User: What is the target, and where does the binder sit on it?

Advisor: It is TssJ, a type VI secretion system lipoprotein from a Rhodocyclaceae bacterium. The binder, a nanobody, covers a patch of helices and loops where aromatic and aliphatic side chains lie among charged ones.

User: Here is the target: MSAFIPSRRNTLSALLCAAVLAVTGCSSTPDPTVVAATIQAEENLNPDATGRPSPLVIRVYELKALSSFKDADFFSLWDSDQQTLGADLVSREEMVLRPGDTNSVQRITKSDTRFIGVVAAYRDLERAVWRASMPVTPEKTTAMNVKLDDRSVTITGGVQ

And here is the starting nanobody: QLQLVESGGGLVQAGGSLRLSCTASGSYFYIGWFRQGPGKEREFVAYINVDSGSTYYADSVKGRFTISRDNAKNTLYLQMNSLKSEDTAVYYCAAVPPGSAGLDRVWGKGTRVTVSS

What holds them together?

Advisor: All structures and binding changes here are computational predictions, not observations. Numbering runs sequentially along each chain, without an antibody scheme.

The binder's Phe44, Tyr47 and Tyr56 gather around target Phe75, and its Leu103 rests against Phe74 and Ala121. Binder Arg105 forms a salt bridge with Asp79, while the binder's backbone hydrogen-bonds to Arg123 at Pro98 and to Trp78 at Gly102.

User: Each round makes a substitution in the template, the best design so far. Would Gly102→Tyr outcompete the starting template?

Advisor: No, it is predicted to lose. Tyrosine reaches target Phe74, Phe75 and Asp79, but glycine's backbone hydrogen bond to Trp78 disappears. Binder Pro98 also lets go of Arg123, and Leu103 shifts from target Phe74 to Val57, suggesting that the ring displaces its neighbours.

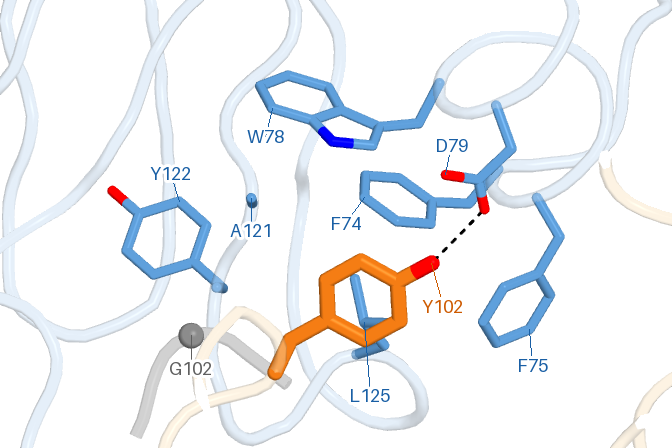
Gly102→Tyr, old binder overlaid on the new pose, with the old residue gray, the new orange, and target residues including Phe74, Phe75, Trp78 and Asp79 blue. These views use one predicted model apiece and draw its polar contacts as dashes; some don't hold up in repeat predictions, and the text doesn't count them.

User: Is Leu103→Ile likely to strengthen binding?

Advisor: No, predicted binding weakens. Isoleucine keeps target Phe74 but trades Ala121 for Trp78. Binder Tyr56 loses its packing against Phe75, and Pro98 its bond to Arg123. Branching nearer the backbone may fit poorly here.

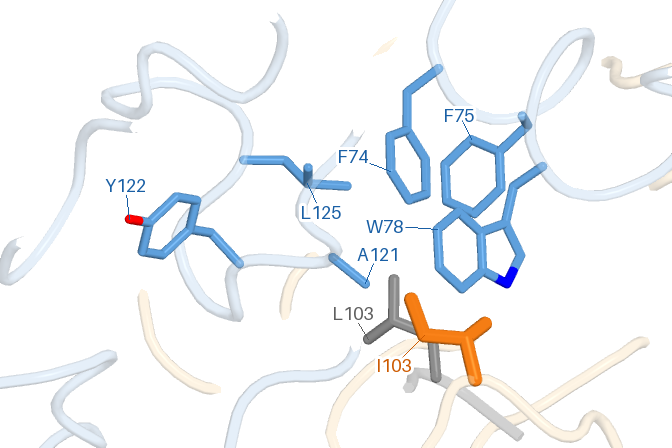
Leu103→Ile beside target Phe74, Trp78 and Ala121.

User: With Ser54→Arg, would the binder hold on more firmly?

Advisor: No, its modelled grip is about the same, so the template stays. Serine's hydrogen bond to target Glu126 gives way to packing, with no salt bridge despite the opposite charges.

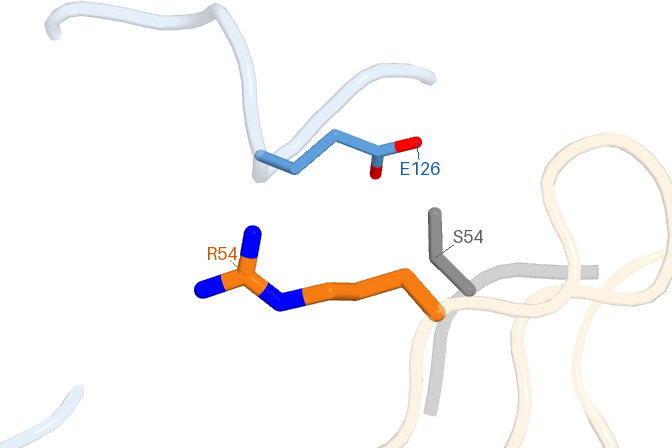
Ser54→Arg beside target Glu126.

User: Would Ser54→Ala beat the template to the target?

Advisor: Yes, it is predicted to, and it becomes the template. Alanine also swaps the hydrogen bond for packing against target Glu126. Contacts alone don't explain its advantage over arginine, though a small, nonpolar side chain may be cheaper to bury.

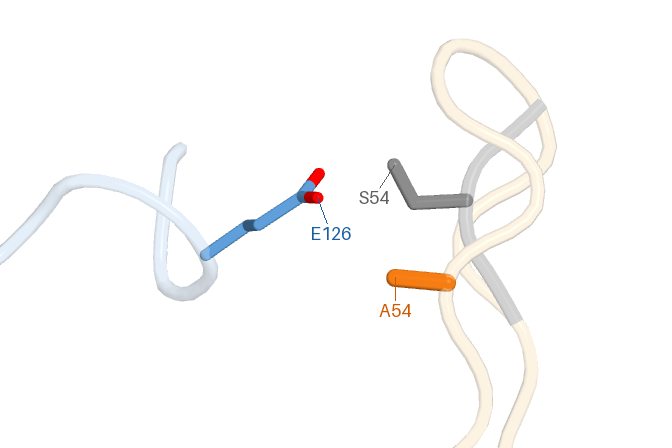
Ser54→Ala beside target Glu126.

User: Is Arg105→Gly likely to tighten binding?

Advisor: No, predicted binding is far weaker. The salt bridge to target Asp79 is gone, and the binder can no longer be placed reliably. That charge pair may be an anchor, although glycine could also loosen the loop.

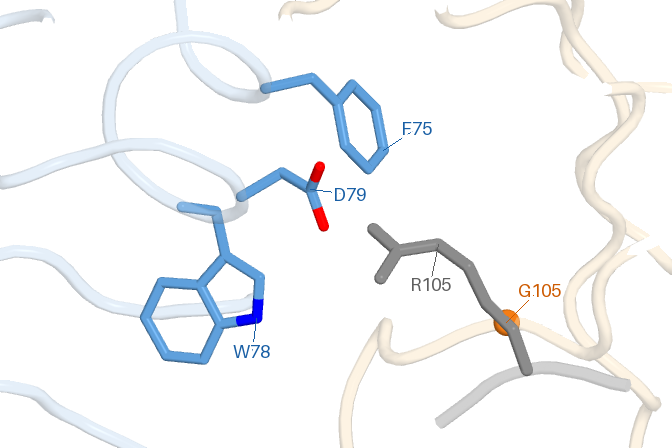
Arg105→Gly with target Phe75, Trp78 and Asp79.

User: Would Leu103→Phe give a firmer hold?

Advisor: Yes, the computed hold is firmer, and Phe103 joins Ala54 in the template. The ring keeps leucine's contacts with target Phe74 and Ala121 and adds Phe75 and Leu125, apparently filling this hydrophobic patch better. Binder Gly102 regains its bond to Trp78, absent from the previous template's model, while Tyr30 loses one to the backbone of target Leu125.

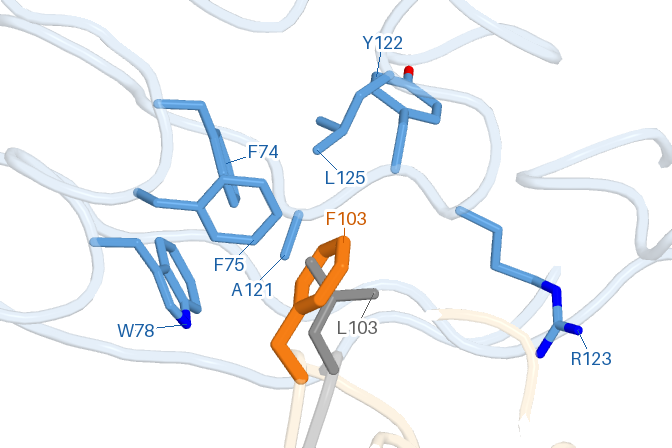
Leu103→Phe among target Phe74, Phe75, Ala121 and Leu125.

User: Would Gly102→Met outcompete this template?

Advisor: No, it is expected to lose. Methionine touches target Phe75 and Ala121 but gives up the backbone bond to Trp78. Binder Phe103 leaves Phe74, Phe75 and Ala121 for Val57, as though the two side chains compete for one space.

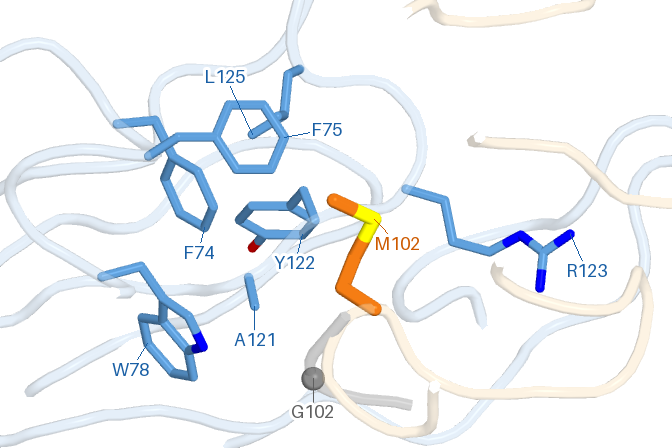
Gly102→Met near target Phe75, Trp78 and Ala121.

User: Is Phe103→Met likely to improve affinity?

Advisor: No, predicted affinity falls. Methionine retains target Phe74, Phe75 and Leu125 but exchanges Ala121 for Trp78. A flexible chain probably matches these aromatic neighbours less well than a flat ring does.

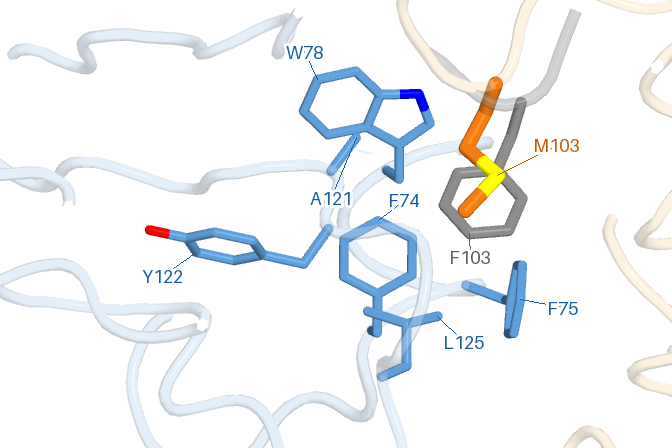
Phe103→Met among target Phe74, Phe75, Trp78 and Leu125.

User: With Ser100→His, would the binder grip harder?

Advisor: No, the predicted grip hardly changes, and serine stays. Either residue only grazes target Arg123, so there seems little to gain or lose.

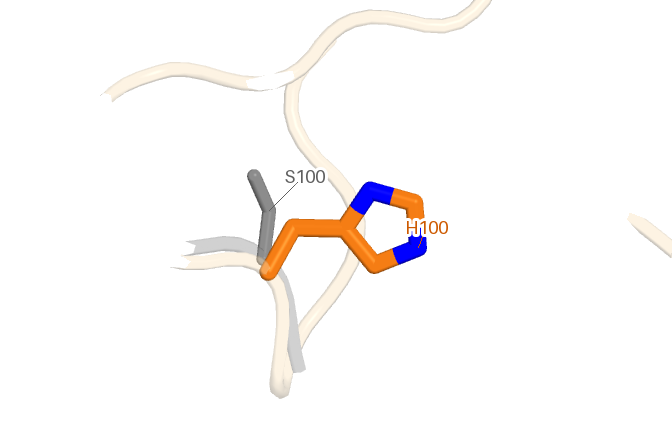
Ser100→His, with no target residue close enough to be drawn.

User: Would Tyr30→His win out over the template?

Advisor: No, it is predicted to fall behind. Histidine preserves the hydrogen bond to the backbone of target Arg123 but loses tyrosine's packing against Phe75 and Leu125. The larger, less polar ring evidently may matter beyond that bond.

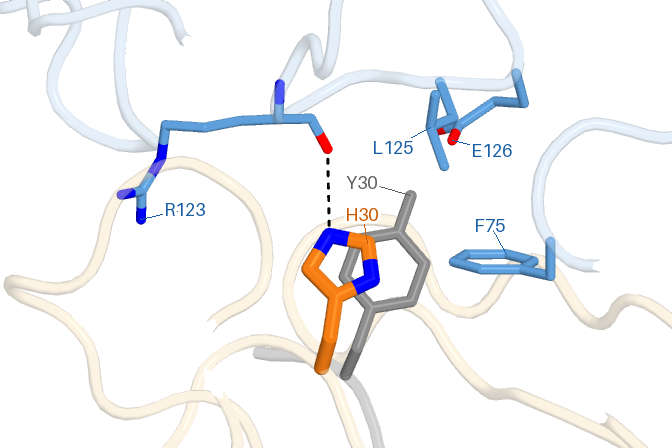
Tyr30→His near target Phe75, Arg123 and Leu125.

User: Is Tyr56→Met likely to strengthen binding?

Advisor: No, it is modelled as neutral, and tyrosine stays. Methionine still lies against target Phe75 but drops a hydrogen bond to Glu126. In possible compensation, binder Asp51 meets target Ala49, and binder Asp59 no longer sits near the like-charged target Asp73.

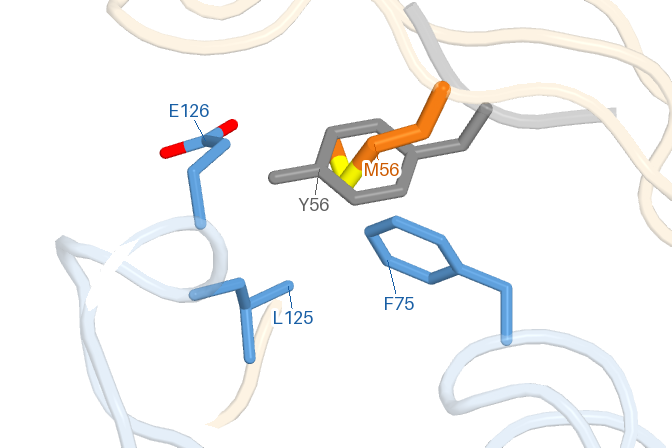
Tyr56→Met near target Phe75, Leu125 and Glu126.

User: Would Gly102→Ala make the hold firmer?

Advisor: No, the predicted hold is far weaker. The binder adopts a different pose, with alanine touching target Leu125 and bonding backbone to backbone with Arg123 instead of reaching Trp78. Even a methyl group seems enough to upset the original fit.

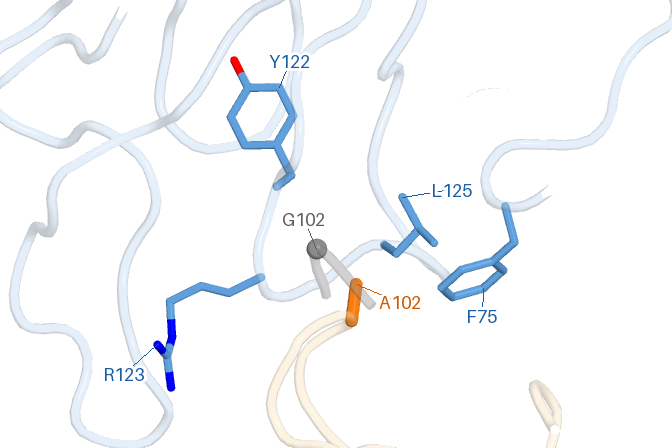
Gly102→Ala near target Arg123 and Leu125, with the old binder overlaid on the new pose.

User: Would Phe103→Trp outcompete the template?

Advisor: No, it is expected to lose. Tryptophan keeps all of phenylalanine's partners, adds target Trp78, and hydrogen-bonds to the backbones of Ala121 and Tyr122, while binder Tyr56 loses its bond to Glu126. These contacts don't readily explain the decline; the bigger ring may strain the fit.

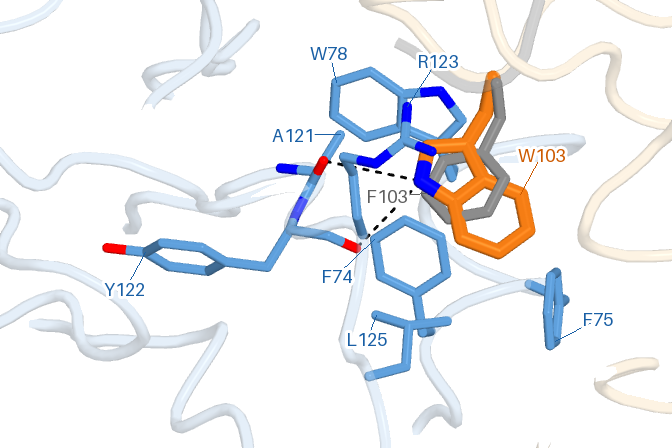
Phe103→Trp among target Phe74, Phe75, Trp78, Ala121 and Tyr122.

User: Is Gly102→Ile likely to raise affinity?

Advisor: No, computed affinity drops sharply. Isoleucine presses against target Phe74, Phe75 and Leu125, losing the backbone bond to Trp78, and binder Phe103 moves from Phe74 to Val57 and Trp78. Binder Asn49 loses its bond to Glu126, and Ser100 takes over Pro98's bond to target Arg123. Crowding again seems plausible.

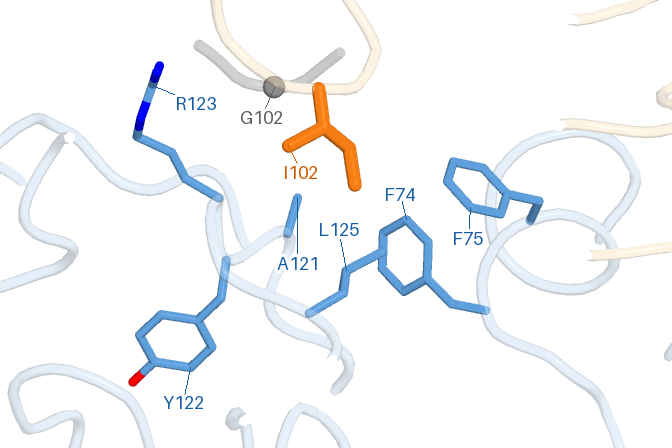
Gly102→Ile near target Phe74, Phe75 and Leu125, with the old binder overlaid on the new pose.

User: With Ala101→Ile, would the binder hold on more firmly?

Advisor: Yes, it is predicted to, and the substitution is kept. Alanine only brushes target Pro55 and Val57, whereas isoleucine settles against both. Its longer hydrophobic side chain probably fills a gap over this nonpolar surface.

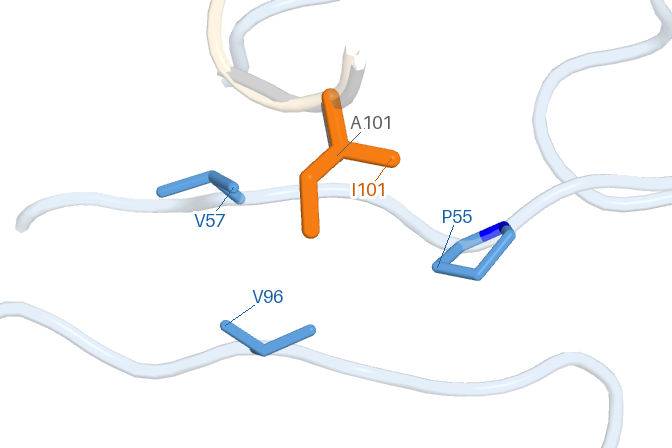
Ala101→Ile beside target Pro55, Val57 and Val96.

User: Which design comes out best overall?

Advisor: Ser54→Ala/Ala101→Ile/Leu103→Phe, which has a confidently modelled interface and is predicted to bind far better than the start. Its sequence is: QLQLVESGGGLVQAGGSLRLSCTASGSYFYIGWFRQGPGKEREFVAYINVDSGATYYADSVKGRFTISRDNAKNTLYLQMNSLKSEDTAVYYCAAVPPGSIGFDRVWGKGTRVTVSS

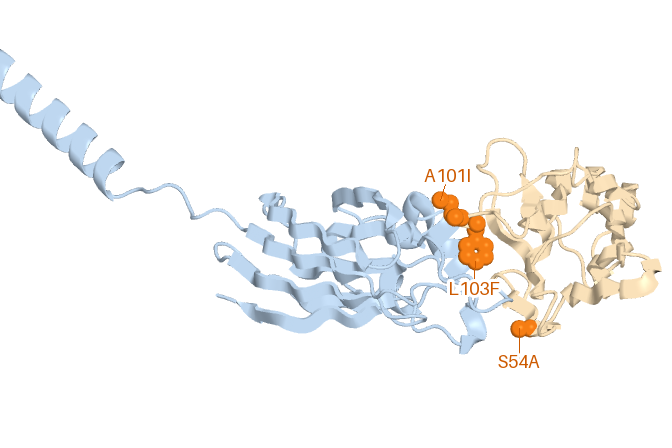
The whole final complex, with the target pale blue, the binder pale orange, and the side chains of Ser54→Ala/Ala101→Ile/Leu103→Phe as orange spheres.

User: So what does this target want from a binder?

Advisor: The predictions favor a closely fitted hydrophobic loop: binder Ile101 against target Pro55 and Val57, and binder Phe103 against Phe74, Phe75, Ala121 and Leu125. Between them they favor Gly102, its backbone bonded to target Trp78. They also favor keeping binder Arg105 paired with Asp79, and binder Tyr30 both packing and hydrogen-bonding. Opposite target Glu126, a small alanine does best of the residues tried at binder position 54, while positions 56 and 100 tolerate methionine and histidine respectively, without gain.

They argue against adding a side chain at 102, removing the arginine at 105, shrinking the ring at 30, or replacing Phe103 with an aliphatic chain or the bulkier tryptophan. Extra contacts alone do not ensure better predicted binding, especially when neighbouring residues lose theirs.